Designing a minibinder against the bacterial toxin HicA

The surface of HicA that the binder covered had two parts: a loop bearing prolines, a glycine and an arginine, and a neighbouring helix with an exposed tyrosine and a lysine just ahead of it. The binder was a helical protein of 69 residues. Every structure and every effect on binding described here came from a computer model's assessment of the interface, and none was measured.

The target sequence was: MQYQYCMGKRDKLLAQMRTAPQNVTYDELFALCIDVFGQARQNAGSHAKFQTPWPGPRINIQKGSGGKAKQYQVGQVLAAIERMEGESP

The starting binder was: MSEENREFAESMVEQGLEEGNSVEVMAEFLRALPEYLREAVEAFIEYGLGPNEEARRYAEQIAALLAAQ

Here is the predicted structure of the unmutated complex.
């Protein structure tokens, strides 16, 4: 199995999170969080919490207006993913 | 203060208290965020956030640690 994708859906979403976080949908962010952090602790279809492997507040994501994620939550998730990547050389 | 910054600040105080994160842990977390969120943290403190004295004291202690480092 060769490396068979160049700019995958995940990489494309991460790039969007860096450059245009206001355009990230809740559904996209939720799927990314499941893929990265595992199962959600969630209360309704519009809120979800994820545990990080380090001390600190849990990742919390919420469906906002127009099905978009909250910008600050996008930034929080991006920072968490970058920390995981930096800690896993 | 923007609506987004207010929401962020309220969310962080509520979550930190609910989850039992120390002020030191919260300060470290907030320092690691992208710069545009750090400005939101500054507004967090200036706006006098929190519906009660416990929440305000928690926020003030976090802010003091951020300013010290």
């Amino acid at each position: 199995m060769q490396y068979q994708y160049c700019m995958g859906k995940r990489d494309k979403l991460l790039a969007q999170m860096r450059t245009a976080p206001q355009n990230v949908t809740y559904d996209e962010l939720f799927a990314l969080c499941i893929d990265v952090f595992g199962q959600a602790r969630q209360n309704a279809g519009s809120h979800a919490k994820f545990q990080t492997p380090w001390p600190g507040p849990r990742i919390n994501i919420q469906k906002g207006s127009g099905g978009k994620a909250k910008q600050y939550q996008v930034g929080q998730v991006l920072a968490a993913i970058e920390r995981m990547e930096g800690e896993s050389p | 203060m923007s609506e987004e910054n207010r929401e962020f600040a309220e969310s962080m105080v509520e979550q930190g208290l609910e989850e039992g994160n120390s002020v030191e842990v919260m300060a470290e977390f907030l320092r690691a965020l992208p710069e545009y969120l750090r400005e939101a943290v500054e507004a967090f403190i200036e706006y006098g956030l929190g519906p009660n004295e416990e929440a305000r004291r928690y926020a003030e202690q976090i802010a003091a640690l951020l300013a010290a480092q």

The binder's first helix ran from the target's Lys70 and Tyr72 to its Pro57 and Arg58, while the second helix and adjoining loops covered the surface alongside. Each mutant was made from the running best, initially this starting binder.

1. The first mutant changed phenylalanine 8 to tyrosine and methionine 12 to tyrosine, both in the binder's first helix. Phe8 had rested on the target's Tyr72, and Met12 had grazed its Pro57 and Gln76. The pair underperformed in silico and was dropped. No reliable binding pose emerged, perhaps because the added hydroxyls and bulk fitted poorly.

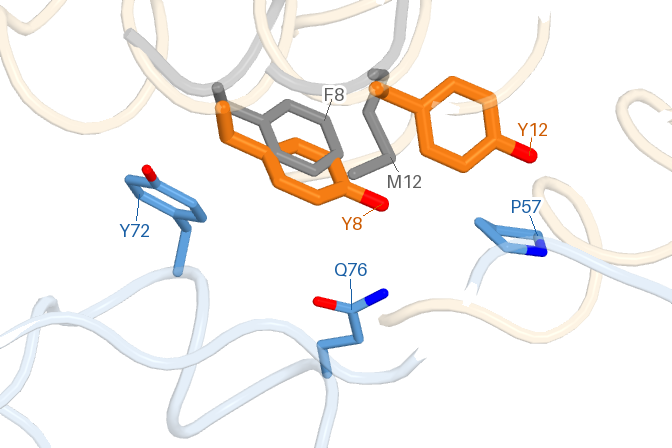
Tyrosines at binder positions 8 and 12 near target Pro57, Tyr72 and Gln76, with old side chains gray, new ones orange and target residues blue. In every panel, a dashed line is a polar contact in that particular model; the description keeps to bonds found in a majority of the models.

2. Next came glutamine 15 to methionine and proline 51 to valine. The binder's Gln15 had touched target Pro57 and hydrogen-bonded to the target's Arg58 backbone; its Pro51, in the third helix, had no lasting contact. These mutations were predicted to stabilize the complex, giving a new running best. Met15 kept the proline contact, binder Tyr36 gained contacts with target Met17 and Arg18, and binder Glu19 stopped packing against Arg58. Removing a proline may have steadied the helix, but neither mutation was tested alone.

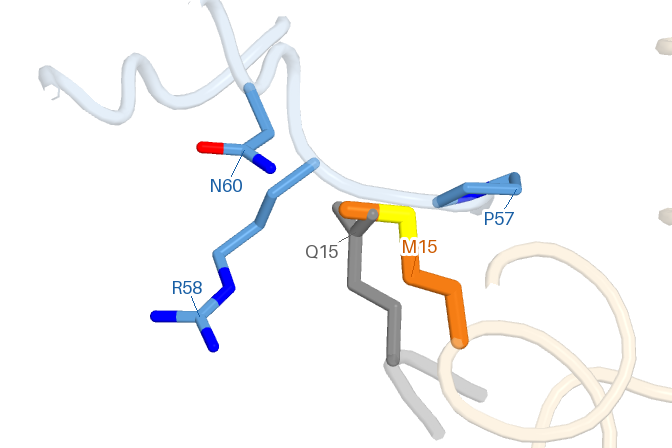
Glutamine 15 to methionine, beside target Pro57, Arg58 and Asn60.

3. Glutamate 7 to aspartate was paired with tyrosine 36 to phenylalanine. Glu7, in the binder's first helix, had formed a salt bridge with target Lys70 and touched target Tyr72. Tyr36, in a binder loop, had hydrogen-bonded to the target's Met17 backbone and lain against its Arg18, Pro21 and Gly75. The mutant underperformed greatly in silico and could not be placed with confidence. Either the shorter acid or the missing hydroxyl might have cost a polar contact.

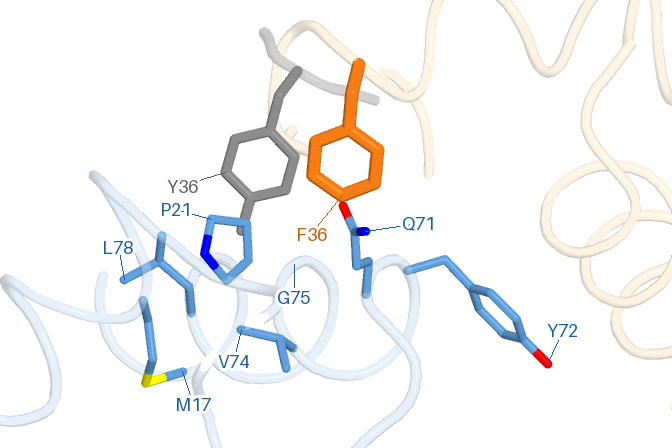
Tyrosine 36 to phenylalanine, among target residues including Met17, Pro21 and Gly75.

4. Within that binder loop, leucine 33 went to proline and tyrosine 36 to glutamate. The leucine had leaned on target Gln76, and the tyrosine on the patch around target Pro21. The prediction was a strongly destabilized complex, with no dependable pose. Proline may have distorted the loop, or a charge may have suited the patch poorly.

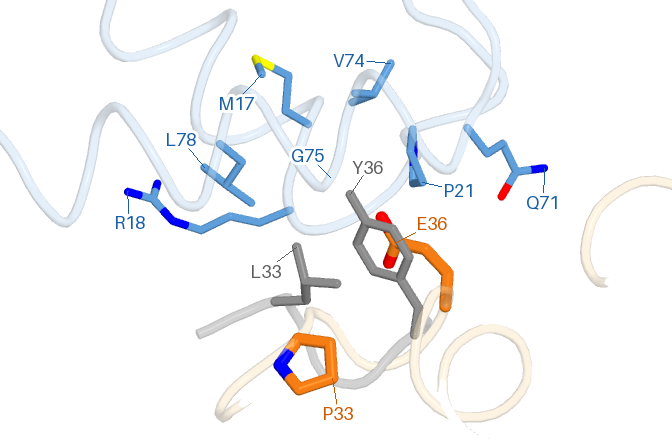
Tyrosine 36 to glutamate and leucine 33 to proline, overlaid on the earlier pose near target Met17, Arg18 and Pro21.

5. A single mutation, leucine 33 to phenylalanine, altered the same contact with target Gln76. It underperformed by a wide margin in silico, leaving the binding mode uncertain. Both side chains are hydrophobic, so the ring's size or shape was the likely problem.

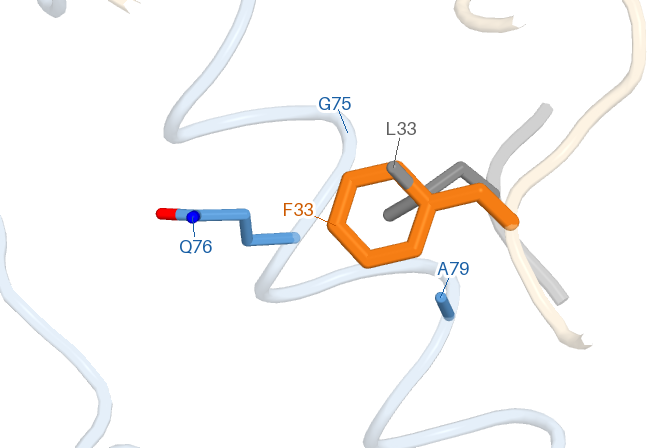
Leucine 33 to phenylalanine, beside target Gly75, Gln76 and Ala79.

6. This mutant combined glutamate 7 to isoleucine with phenylalanine 8 to tyrosine. Both old residues had touched target Tyr72, and the glutamate had paired with target Lys70. Severe destabilization was predicted, and no convincing arrangement was found. Isoleucine could not form the salt bridge, and the new hydroxyl may also have been unwelcome.

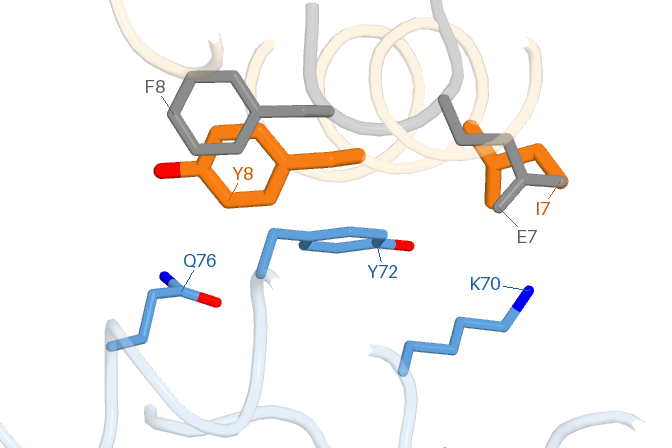
Glutamate 7 to isoleucine and phenylalanine 8 to tyrosine, near target Lys70, Tyr72 and Gln76.

7. Valine 25 to asparagine, in the binder's second helix, came with tyrosine 36 to leucine. The valine had met target Pro55, and the tyrosine the target's Pro21 patch. In silico the mutant heavily underperformed the running best. Its pose was unresolved, plausibly through loss of a nonpolar contact, an aromatic ring or both.

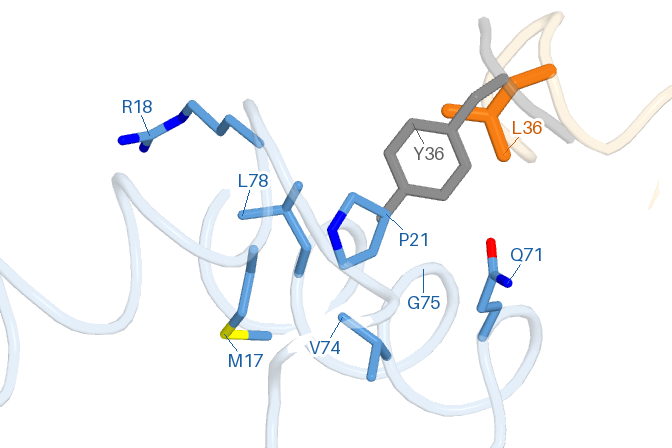
Tyrosine 36 to leucine, with target residues including Met17, Pro21 and Gly75.

8. Glutamate 19 to tyrosine and tyrosine 36 to glutamine followed. The glutamate, in the first helix, had formed a salt bridge with target Arg58, while the tyrosine had reached the target's Met17 backbone. Together they were predicted to destabilize the complex sharply. No trustworthy pose remained, and losing either the charge or the loop's ring could have been responsible.

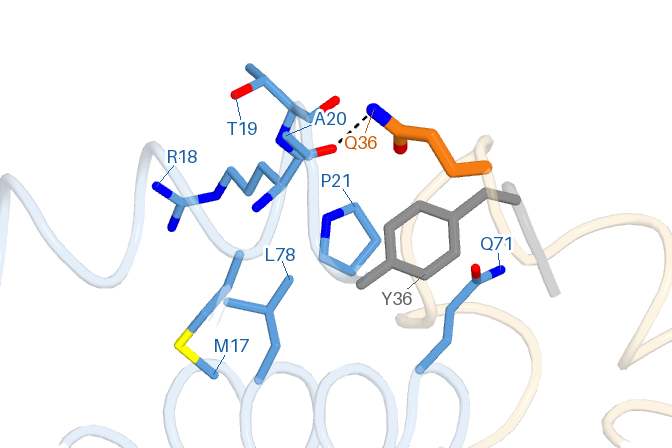
Tyrosine 36 to glutamine, near target Met17, Arg18 and Pro21.

9. Glycine 50 to serine changed a third-helix position with no persistent target contact. This mutant outperformed the running best in silico and replaced it. The serine made no steady contact either, although binder Met12 now settled against target Pro57. Serine may have made the helix less flexible; the contacts offered no direct explanation.

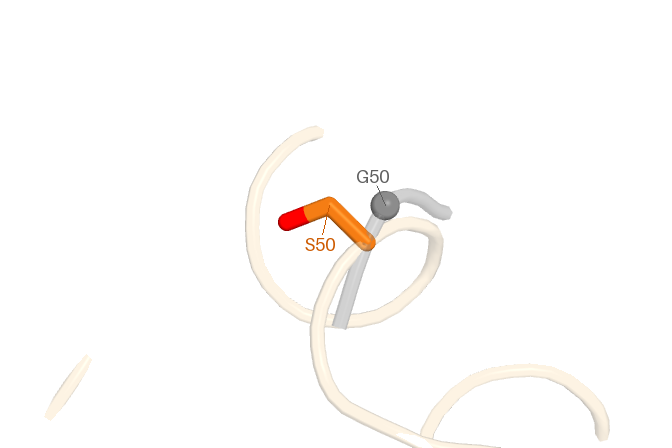
Glycine 50 to serine, with no target residue close enough to draw.

10. Leucine 17 to valine accompanied tyrosine 36 to glycine. The first-helix leucine had no regular target partner, whereas the tyrosine had touched the target's Met17, Arg18, Pro21, Gln71 and Gly75. The complex was predicted to be far less stable, and its geometry was uncertain. Removing the entire tyrosine side chain was a likely cause, though valine also favors helices less than leucine.

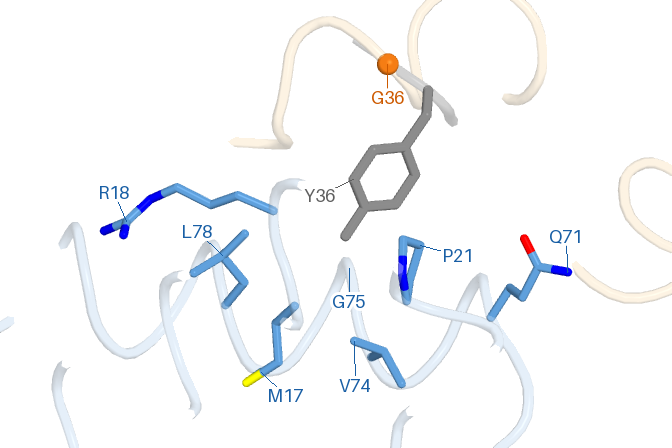
Tyrosine 36 to glycine, facing target Met17, Pro21, Gln71 and Gly75.

11. Methionine 15 went to glutamate and proline 34 to leucine. The methionine had contacted target Pro57, and the loop proline target Gly75 and Leu78. The mutant underperformed badly in silico. Binder Glu15 kept the Pro57 contact and added a salt bridge and backbone hydrogen bond to target Arg58. However, binder Leu34 lost touch, and binder Tyr36 shifted from the target's Met17, Pro21 and Gly75 to its Leu78 and Glu82. The disturbed loop probably outweighed the new polar contacts.

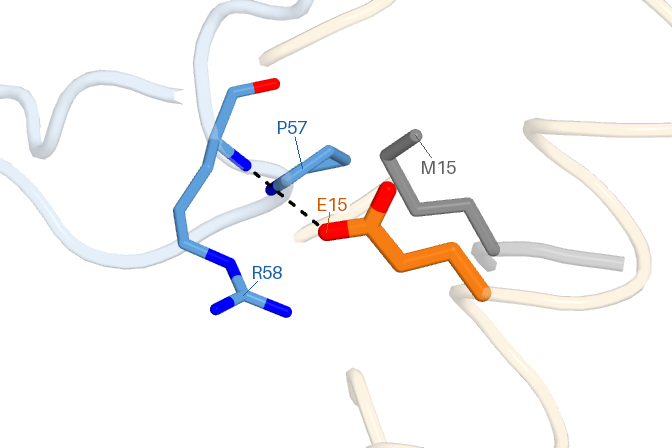
Methionine 15 to glutamate, beside target Pro57 and Arg58.

12. Phenylalanine 8 to leucine, alone, replaced a ring lying against target Tyr72. It was predicted to destabilize the complex greatly. Leucine still reached that tyrosine, but binder Met12 left target Pro57, even as binder Glu19 and Asn21 gained contacts on the target loop. A smaller aliphatic group apparently could not substitute for packing between aromatic rings.

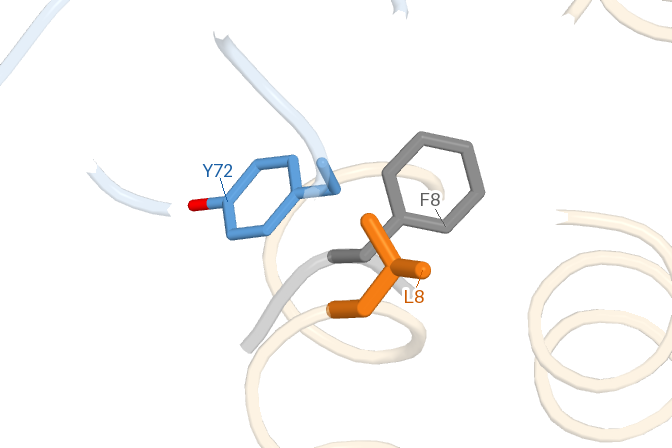
Phenylalanine 8 to leucine, against target Tyr72.

13. Glutamate 7 to proline and glutamate 19 to glycine changed the salt-bridge partners of target Lys70 and Arg58, respectively. In silico, this mutant underperformed severely. The proline only brushed target Tyr72, the glycine held no contact, and binder Glu4 lost its hydrogen bond to target Gln71. Both bridges were gone, and two poor helix formers may have compounded the loss.

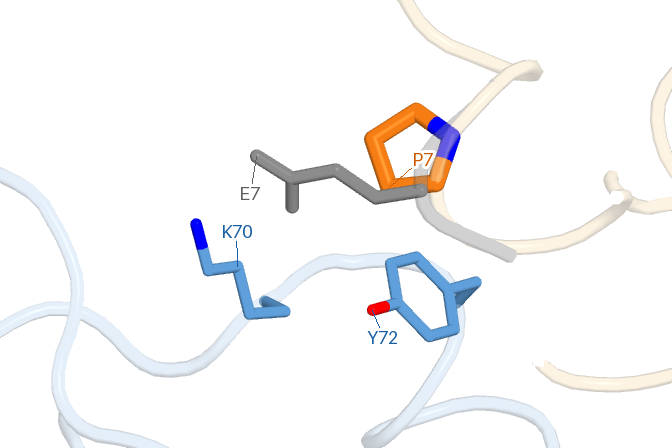
Glutamate 7 to proline, near target Lys70 and Tyr72.

14. Serine 11 to isoleucine was joined by leucine 37 to histidine. The first-helix serine had lacked a steady contact, while the loop leucine had nestled against target Gln71, Tyr72 and Gly75. A large destabilization was predicted, without a credible pose. Polar histidine may have suited that snug site poorly, or isoleucine may have crowded the interface.

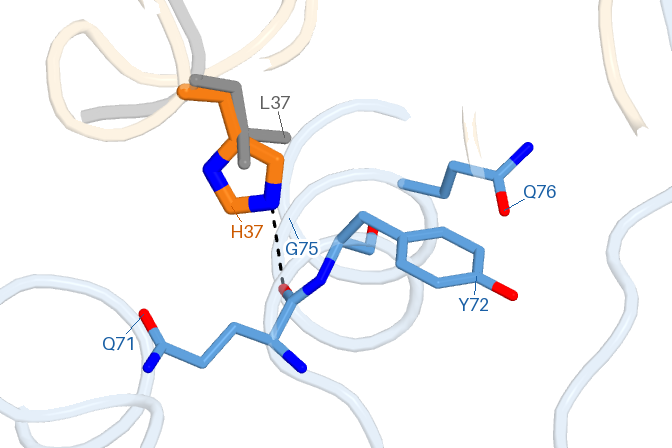
Leucine 37 to histidine, among target Gln71, Tyr72, Gly75 and Gln76.

15. In the first helix, glutamate 4 went to aspartate and phenylalanine 8 to glutamine. The glutamate had hydrogen-bonded to the target's Gln71 backbone, and the ring had met its Tyr72. The pair substantially underperformed in silico. Aspartate made no lasting contact, glutamine still touched Tyr72, and binder Met12 lost target Pro57. The resemblance to mutant 12 suggested that the missing ring contributed.

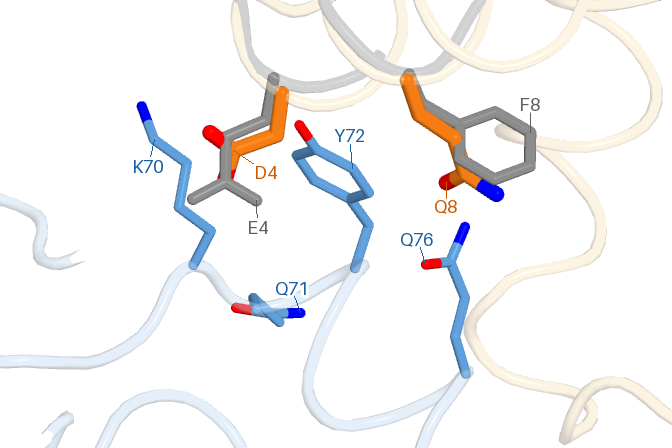
Glutamate 4 to aspartate and phenylalanine 8 to glutamine, near target Lys70, Gln71, Tyr72 and Gln76.

16. Glutamate 4 to tyrosine and tyrosine 36 to asparagine replaced residues hydrogen-bonded to the target backbone at Gln71 and Met17, respectively. They were predicted to destabilize the complex markedly, and the binder could not be reliably positioned. Asparagine was perhaps too small to cover the tyrosine's patch, although the other mutation could have shared the blame.

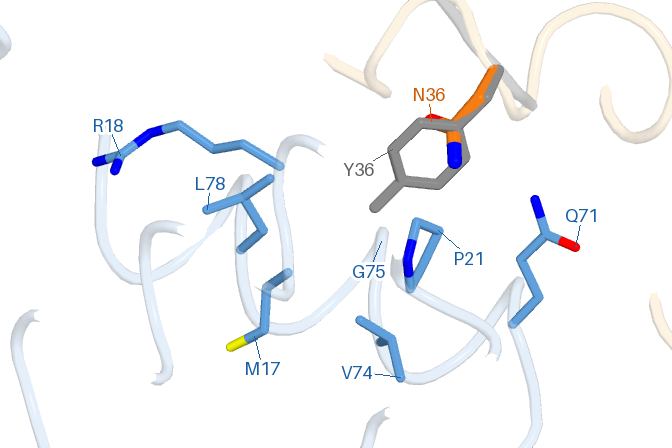
Tyrosine 36 to asparagine, overlaid on the earlier pose beside target Met17, Pro21 and Gln71.

17. Asparagine 21 to serine shortened a residue in the loop between the binder's first two helices, where it had rested on target Gly56. The mutant underperformed dramatically in silico. Serine only skimmed target Gly56 and Pro57, suggesting that the longer amide was needed to reach the target or shape the binder loop.

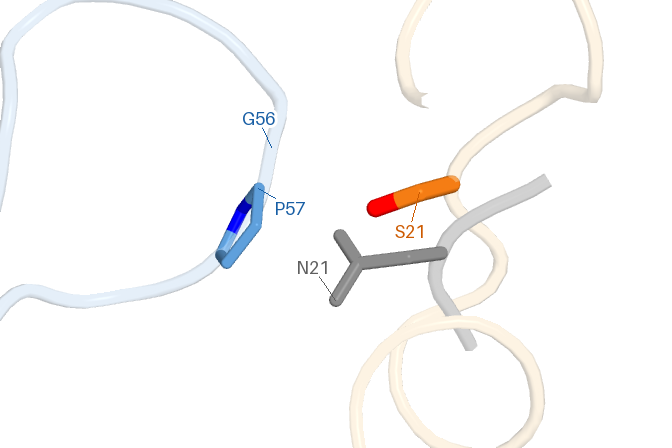
Asparagine 21 to serine, beside target Gly56 and Pro57.

18. Glutamate 4 to lysine came with leucine 37 to methionine. The glutamate had bonded to the target's Gln71 backbone, and the leucine had touched its Gln71, Tyr72 and Gly75. The prediction was a destabilized complex. Lysine made only glancing contact, and methionine kept Tyr72 and Gly75 but lost Gln71. A looser hold on that target glutamine may have explained the result.

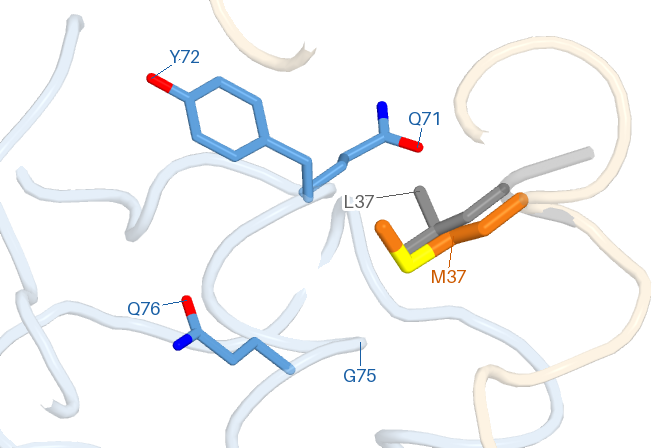
Leucine 37 to methionine, among target Gln71, Tyr72, Gly75 and Gln76.

19. Glutamate 4 to leucine was combined with methionine 15 to glutamine, restoring the original residue there. The glutamate had bonded to target Gln71, and the methionine had lain on target Pro57. The mutant outperformed the running best in silico and was kept. Leucine packed against Gln71, while glutamine retained Pro57 and regained the target's Arg58 backbone. Binder Ser11 hydrogen-bonded to target Tyr72 and binder Glu19 engaged Arg58 more fully, although binder Tyr36 lost its bond to target Met17. The new packing or the richer hydrogen bonding may have helped, but their effects could not be separated.

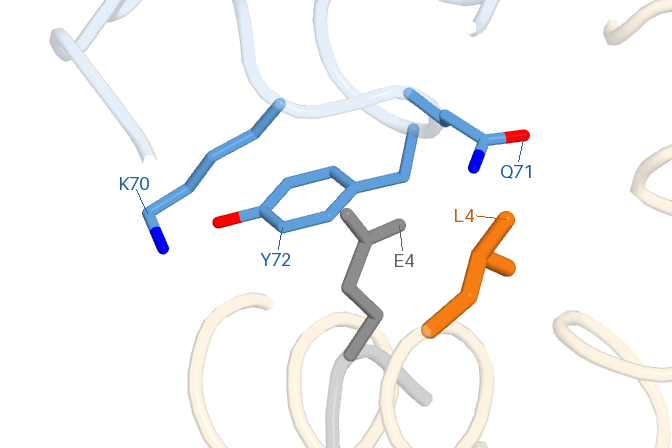
Glutamate 4 to leucine, near target Lys70, Gln71 and Tyr72.

Mutant 19 was the best design overall, with the sequence: MSELNREFAESMVEQGLEEGNSVEVMAEFLRALPEYLREAVEAFIEYGLSVNEEARRYAEQIAALLAAQ

It far outperformed the starting binder in silico, and its interface was predicted with confidence. It retained glutamate 4 to leucine, glycine 50 to serine and proline 51 to valine.

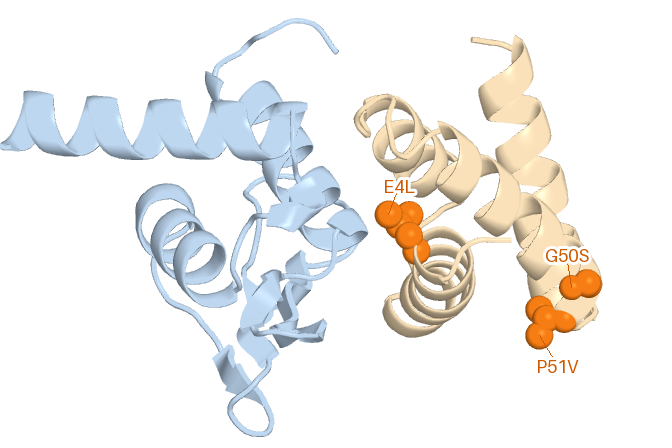
The whole final complex, with the target pale blue, the binder pale orange and side chains that differed from the start as orange spheres.

What, then, did HicA want from a binder? Around target Gln71 and Tyr72, the predictions favored a phenyl ring at binder position 8, leucines at 4 and 37, and a small hydrogen-bonding residue at 11. Over the target's Pro55 to Arg58 loop, they favored the binder's nonpolar Met12, Val25, Met26 and Phe29, edged by the amides of Gln15 and Asn21, though methionine also served at 15. Binder glutamates at 7, 19 and 28 matched target Lys70, Arg58 and Arg83, and the binder's Pro34 and Tyr36 covered the surface around target Gly75. Away from the interface, serine was preferred to glycine at binder position 50.

The clearest things to avoid, each isolated by a single mutation, were losing the ring at binder position 8, shortening 21 and putting a ring at 33. The predictions also disfavored every mutant that replaced the binder's Glu7, Glu19, Pro34, Tyr36 or Leu37, though each of those carried a second mutation.